The target is a PucR family transcriptional regulator from Actinomycetes.

Target sequence: MSPSKDLLRTAEVFLDAGGVASIAAAHLHVHRTTLYYRLSRITETTGLDLQDGLDRLTLHLAIKAAKVCGYL

Starting nanobody, numbered sequentially along the chain: QVQLQESGGGLVQPGGSLRLSCIASGRTSSIDIVGWFRQVPGKERTFVSGIKWSDGSTYYVNSVKGRFTISRDRAKNTVYLQMNSLKPEDTAVYYCAADLDDVNSEYWGQGTQVTVSS

Modelled complex:
Amino acid sequence: MSPSKDLLRTAEVFLDAGGVASIAAAHLHVHRTTLYYRLSRITETTGLDLQDGLDRLTLHLAIKAAKVCGYL
Amino acid sequence: QVQLQESGGGLVQPGGSLRLSCIASGRTSSIDIVGWFRQVPGKERTFVSGIKWSDGSTYYVNSVKGRFTISRDRAKNTVYLQMNSLKPEDTAVYYCAADLDDVNSEYWGQGTQVTVSS
Repeated sequence: MSPSKDLLRTAEVFLDAGGVASIAAAHLHVHRTTLYYRLSRITETTGLDLQDGLDRLTLHLAIKAAKVCGYL
Repeated sequence: QVQLQESGGGLVQPGGSLRLSCIASGRTSSIDIVGWFRQVPGKERTFVSGIKWSDGSTYYVNSVKGRFTISRDRAKNTVYLQMNSLKPEDTAVYYCAADLDDVNSEYWGQGTQVTVSS
């Protein structure tokens, strides 16, 4: 799987968990240090701050829409 | 196993600086990512900064960007957090954490207190 698909999966799991790092890390079978490293790559790539509620909503909606349309 | 020991905490005035150190010992060859977390009493630990061991790439929470710098000295198995322009909201116990590339366990230090107060 490409690195960007791995990052998008990480973002989706984190956002589905309501931004709760411990829940997301458990689902992804990674430690929190790795989780936050991956999330930082998403922030750098998208320009979205995953600690900001509107940016979380933006990314979360974009991911769900892309899955419904078959792009993910 | 890996043991982590933090040092460098203390009391400092707003606008001041501190440099935290995290010395790793034991089976350090497997270290993949080292991160700094901080905790205020009654709240969970939150991420501050991290560094990928293999390529040195760094990550920061937005509230510390431009003020904090994470770095590493691979020869000494030490990670540093240079904290500049400190604010009262930076007051917390700072923990070093390590993720190894093939182990299910997180490794944490004992924590070092940072207090920013006039």

All structures and binding outcomes here are computed predictions, not experimental measurements.

## Mutant 1: position 35

Binder glycine 35, in CDR1, changes to leucine. The starting design, our first reference, has no reliable placement on the target, so its contacts are unknown. Predicted binding is reduced and glycine stays. The mutant cannot be placed either, which leaves the loss unexplained.

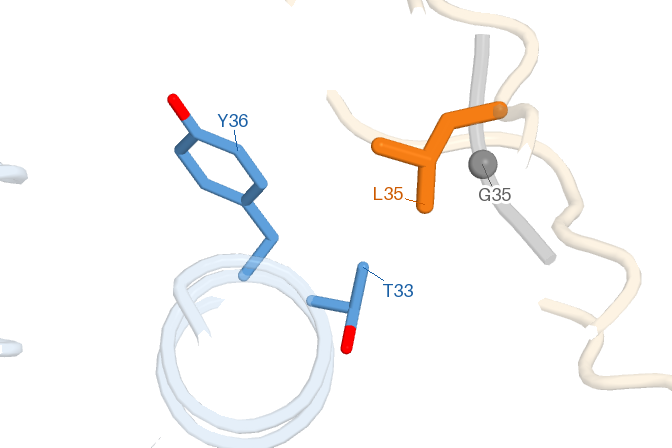
Glycine 35 to leucine near target Thr33 and Tyr36, with the old residue gray, the new orange and the target's residues blue. Only one of the repeated predictions is pictured each time, with dashes for its possible hydrogen bonds; the discussion ignores those that don't recur across predictions.

## Mutant 2: positions 99 and 106

Two CDR3 residues with unknown contacts change: aspartate 99 to glutamate and glutamate 106 to glutamine. The pair is predicted to be damaging and is dropped. There is still no trustworthy complex to suggest why.

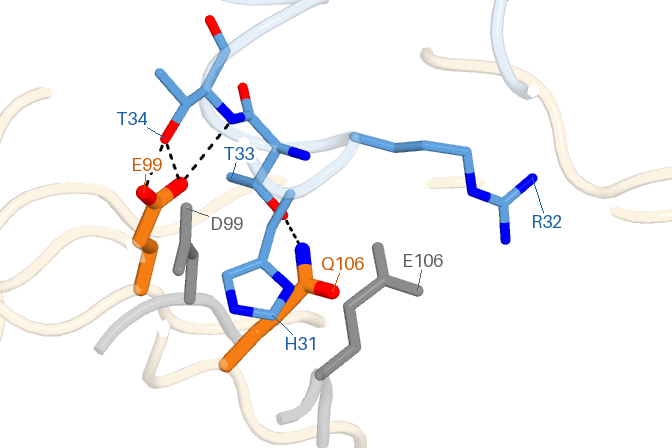
Aspartate 99 to glutamate and glutamate 106 to glutamine, with target His31, Arg32, Thr33 and Thr34.

## Mutant 3: positions 57 and 104

The mutations are serine 57 to tyrosine in CDR2 and asparagine 104 to glutamate in CDR3, again with no known contacts beforehand. The modelled interaction gets much stronger, and this becomes the reference.

The binder now has a defined position. Its Tyr57 lies against target Tyr37, Ser40, Arg41 and Glu44, hydrogen bonding to Ser40 and Glu44, while its Glu104 only grazes target His31. Tyrosine looks the likelier contributor, but this mutant cannot separate the two.

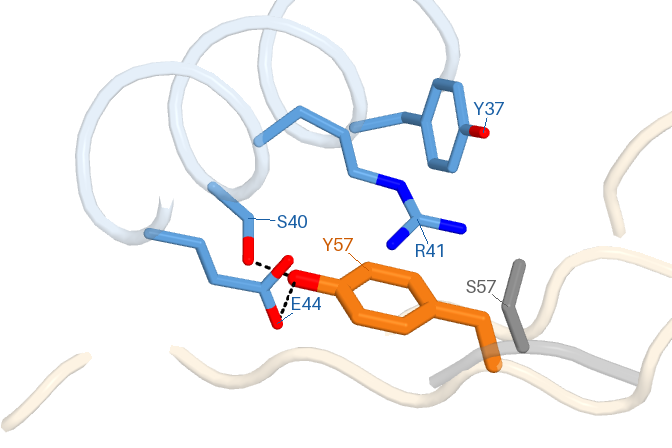
Serine 57 to tyrosine, with target Tyr37, Ser40, Arg41 and Glu44.

## Mutant 4: position 59

In CDR2, tyrosine 59 changes to tryptophan. The tyrosine rests on target Tyr36, Tyr37 and Ser40 and hydrogen bonds to the Thr33 backbone. Predicted binding is greatly reduced, so the reference stands. The binder no longer docks reliably, perhaps because the larger indole does not fit.

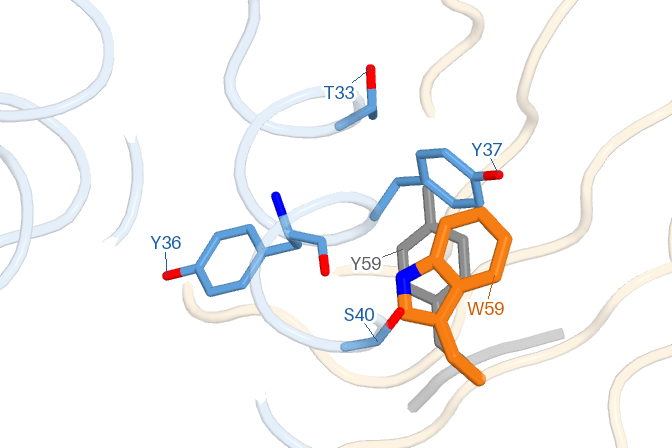
Tyrosine 59 to tryptophan, with target Thr33, Tyr36, Tyr37 and Ser40.

## Mutant 5: positions 59 and 106

Tyrosine 59 to phenylalanine removes the hydroxyl that bonds to target Thr33, and glutamate 106 to glutamine neutralizes a residue touching target His31. Together they are predicted to be advantageous, and both are kept.

Phe59 preserves the ring's packing, Gln106 adds a hydrogen bond to His31, and binder Phe47 reaches Thr33. Hydrogen bonds from binder Asn62 to target Gln51 and binder Asp99 to target Thr34 disappear. The hydroxyl seems dispensable, though neither mutation can be credited alone.

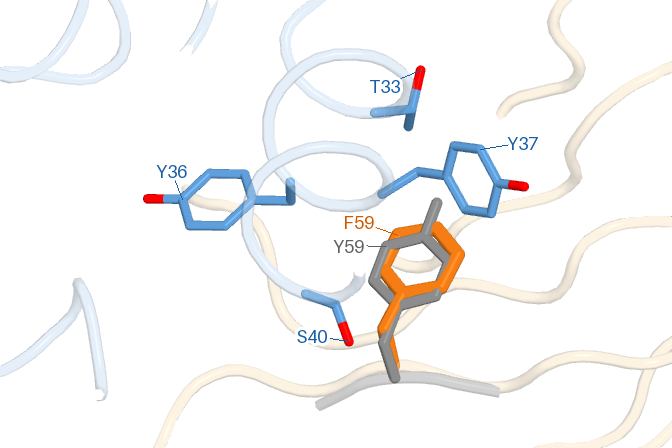
Tyrosine 59 to phenylalanine, with target Thr33, Tyr36, Tyr37 and Ser40.

## Mutant 6: position 101

Aspartate 101, a CDR3 residue with no lasting target contact, changes to serine. Predicted binding is essentially unchanged, and aspartate is retained. Serine also stays clear of the target, which probably explains the indifference.

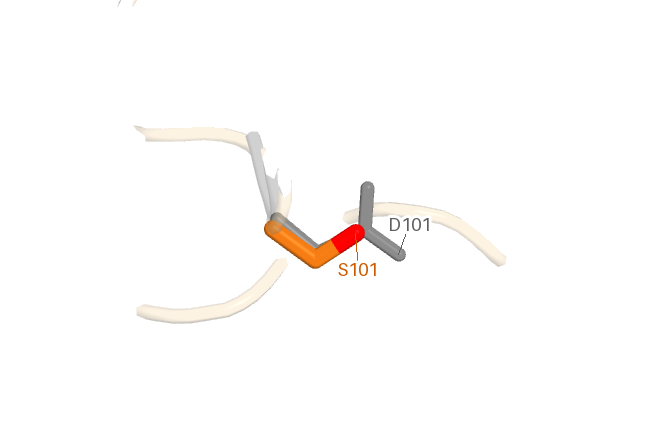
Aspartate 101 to serine, with no target residue near enough to show.

## Mutant 7: positions 52 and 57

In CDR2, lysine 52 changes to arginine and tyrosine 57 to serine. The lysine touches target Tyr37, and the tyrosine spans the helix from Tyr37 to Glu44. The modelled interaction gets weaker, and neither is kept.

Arg52 adds a hydrogen bond to Tyr37, but Ser57 scarcely reaches that residue. Losing the ring and its hydrogen bonds plausibly outweighs anything arginine offers.

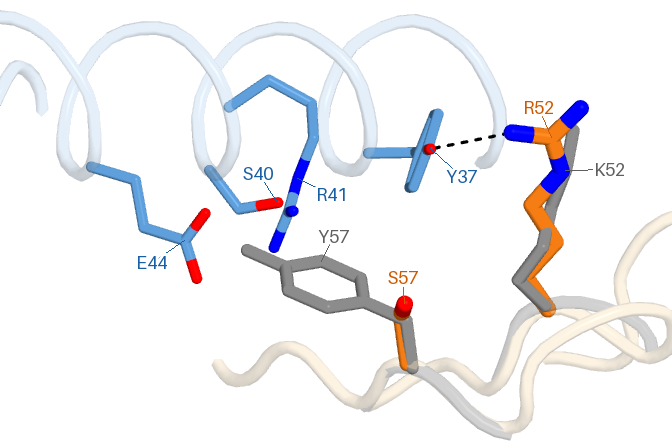
Lysine 52 to arginine and tyrosine 57 to serine, with target Tyr37, Ser40, Arg41 and Glu44.

## Mutant 8: positions 57 and 104

Tyrosine 57 to aspartate replaces the same ring, while glutamate 104 to threonine alters a residue with a backbone hydrogen bond to target His31. The combination is predicted to be damaging and is discarded.

Asp57 forms a salt bridge with target Arg41 but sits near the like-charged Glu44. Thr104 keeps the backbone bond, and binder Asp99 regains its bond to target Thr34. Lost packing and repulsion probably cost more than these gains return.

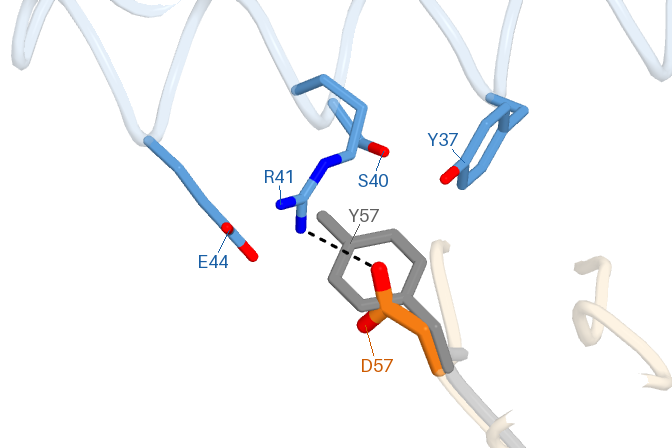
Tyrosine 57 to aspartate, with target Tyr37, Ser40, Arg41 and Glu44.

## Mutant 9: position 59

Phenylalanine 59, which lies on target Tyr36, Tyr37 and Ser40, changes to leucine. Predicted binding is sharply reduced, and phenylalanine stays.

Leucine touches the same residues. Binder Phe47 loses target Thr33, and binder Asp99 trades target His31 for packing on Thr33 and hydrogen bonds to Thr34. These contacts do not readily explain so large a loss; a flat ring may match the target's tyrosines better than a branched chain.

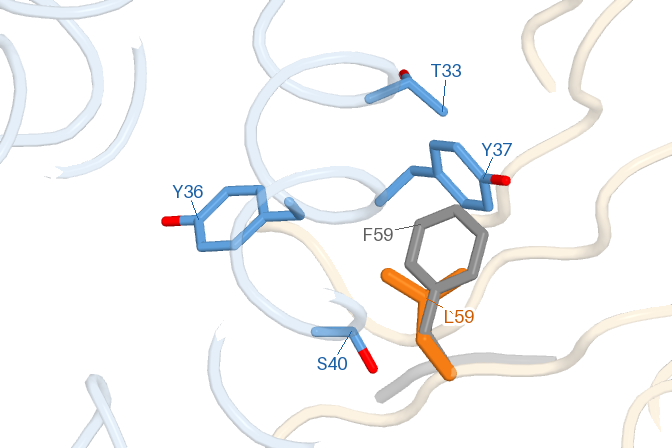
Phenylalanine 59 to leucine, with target Thr33, Tyr36, Tyr37 and Ser40.

## Mutant 10: positions 33 and 35

In CDR1, isoleucine 33 changes to tyrosine and glycine 35 to glutamine. The isoleucine contacts target Tyr37, and the glycine just brushes target Thr33. The modelled interaction gets far weaker, leaving the reference in place. No dependable complex emerges. Added bulk may crowd the interface, but either mutation could be responsible.

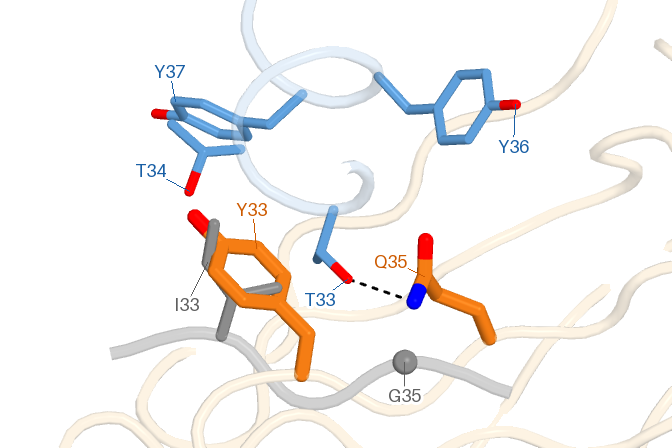
Isoleucine 33 to tyrosine and glycine 35 to glutamine, with target Thr33, Thr34, Tyr36 and Tyr37.

## Mutant 11: positions 52 and 57

Lysine 52 to tyrosine and tyrosine 57 to glutamate replace two residues that touch target Tyr37. Predicted binding is reduced, and both are dropped.

The binder shifts: its Tyr52 only skims target Thr34, and its Glu57 finds no stable partner. Binder Asp32 and Ile33 now meet target His31, while Ile33 leaves Tyr37 and framework Phe37 and Arg45 release target Arg32. Removing the ring at 57 may loosen the original arrangement, though Tyr52 could also drive the shift.

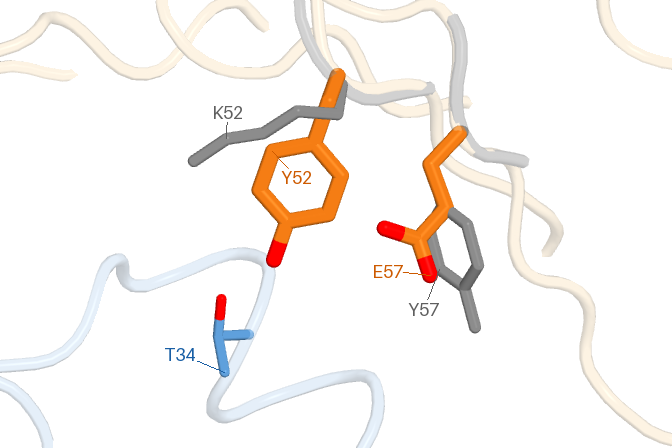
Lysine 52 to tyrosine and tyrosine 57 to glutamate, with target Thr34 and the old binder superposed on the new pose.

## Mutant 12: position 104

Glutamate 104, with its backbone hydrogen bond to target His31, reverts to asparagine. The mutation is predicted to be tolerated, with no clear gain, so the reference keeps glutamate. Asparagine makes the same bond, as threonine does, suggesting that this side chain matters little.

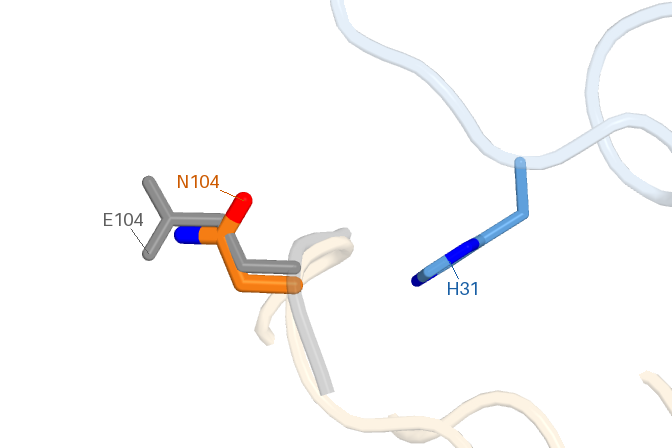
Glutamate 104 to asparagine, with target His31.

## Mutant 13: position 57

Tyrosine 57 to serine now comes alone, replacing the ring that covers target Tyr37, Ser40, Arg41 and Glu44. The modelled interaction gets weaker, and tyrosine remains. Serine makes only a glancing contact with Tyr37. Together with mutant 12, this points to tyrosine as the main source of the gain in mutant 3.

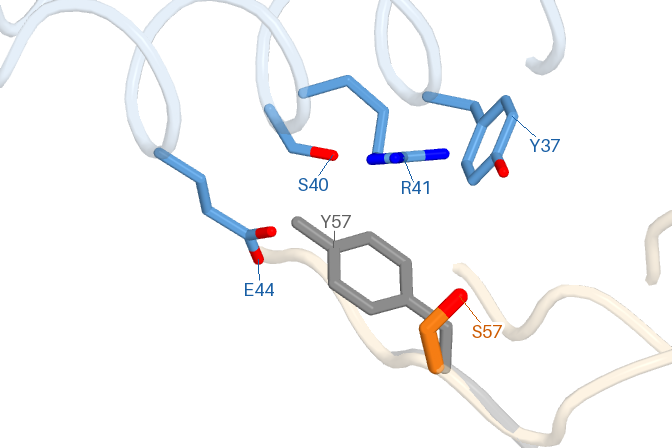
Tyrosine 57 to serine, with target Tyr37, Ser40, Arg41 and Glu44.

## Mutant 14: position 57

Tyrosine 57, which both packs on the target helix and hydrogen bonds to it, changes to leucine. This is predicted to be damaging and is not kept. Leucine still touches target Tyr37, Arg41 and Glu44, but misses Ser40 and forms no hydrogen bonds. Hydrophobic bulk alone appears insufficient.

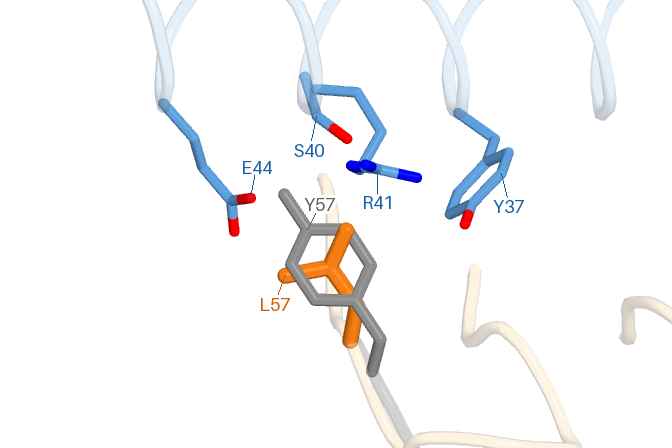
Tyrosine 57 to leucine, with target Tyr37, Ser40, Arg41 and Glu44.

## Mutant 15: position 57

Tyrosine 57 to aspartate, by itself, puts a charge where the ring meets target Arg41 and Glu44. Predicted binding is reduced, so the reference holds. Aspartate again lies near Glu44, this time without the salt bridge. Binder Asp99 bonds to target Thr34, but lost packing and charge repulsion probably dominate.

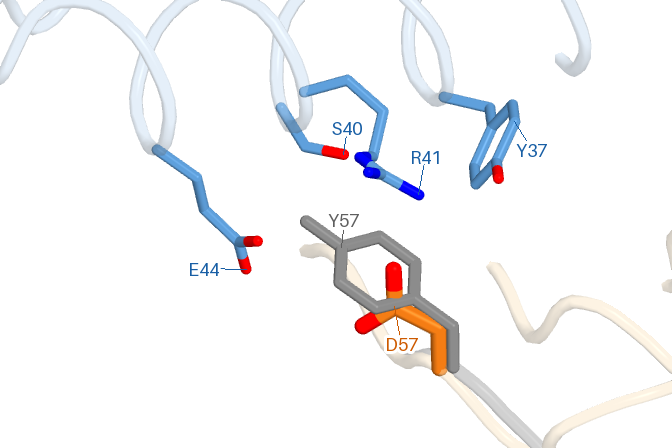
Tyrosine 57 to aspartate, with target Tyr37, Ser40, Arg41 and Glu44.

## Mutant 16: position 33

Isoleucine 33, which contacts target Tyr37, changes to leucine. Predicted binding is improved, and the mutant becomes the reference.

Leu33 reaches target Thr33 and Thr34 as well as Tyr37. Binder Phe59 also gains contact with Thr33, while binder Asp99 loses a hydrogen bond to it. Moving the branch point outward seems to give a closer fit without adding volume.

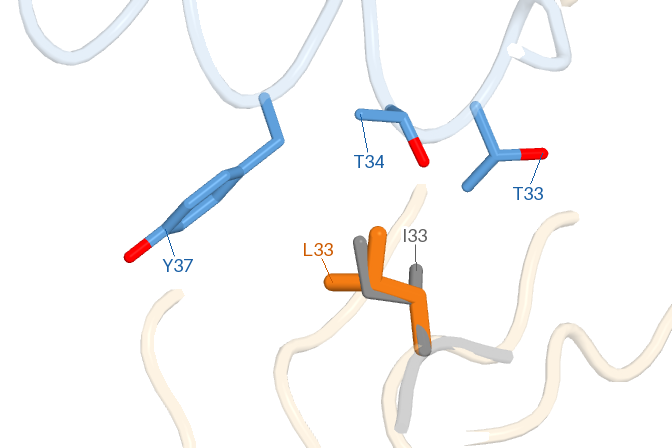
Isoleucine 33 to leucine, with target Thr33, Thr34 and Tyr37.

## What the predictions favor

Mutant 16 is the best design overall, with predicted binding far stronger than at the start. It carries Leu33, Tyr57, Phe59, Glu104 and Gln106.

Final sequence: QVQLQESGGGLVQPGGSLRLSCIASGRTSSIDLVGWFRQVPGKERTFVSGIKWSDGYTFYVNSVKGRFTISRDRAKNTVYLQMNSLKPEDTAVYYCAADLDDVESQYWGQGTQVTVSS

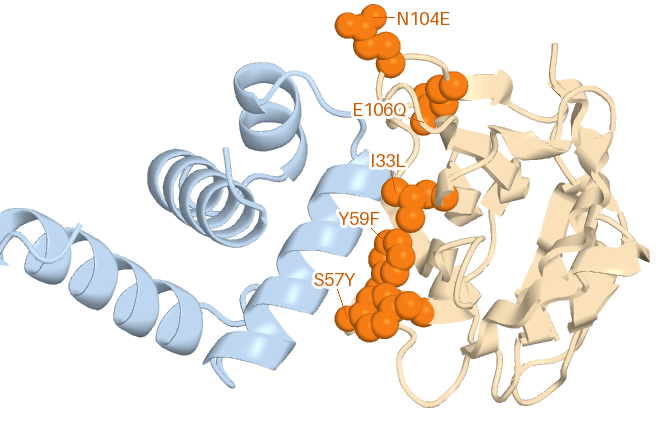
The final complex, with the target pale blue, the binder pale orange and side chains that differ from the start as orange spheres.

The predictions favor close packing along the target's helical surface from Thr33 to Glu44. Binder position 57 prefers tyrosine, which offers both a ring and a hydrogen-bonding hydroxyl. Position 59 prefers a single aromatic ring, and position 33 prefers leucine to isoleucine.

Around this core, binder Lys52 touches target Tyr37, and binder Asp99 and Gln106 meet target His31. Framework Phe37, Arg45, Phe47 and residues 60 to 62 extend the interface to target Arg32, Thr33, Tyr36, Asp49 and Gln51, though their preferences are untested. The binder side chains at 101 and 104 seem to matter little.

The predictions disfavor small, aliphatic or acidic residues at 57, and tryptophan or leucine at 59. They also favor leaving glycine at 35, since both mutants that enlarge it fare worse.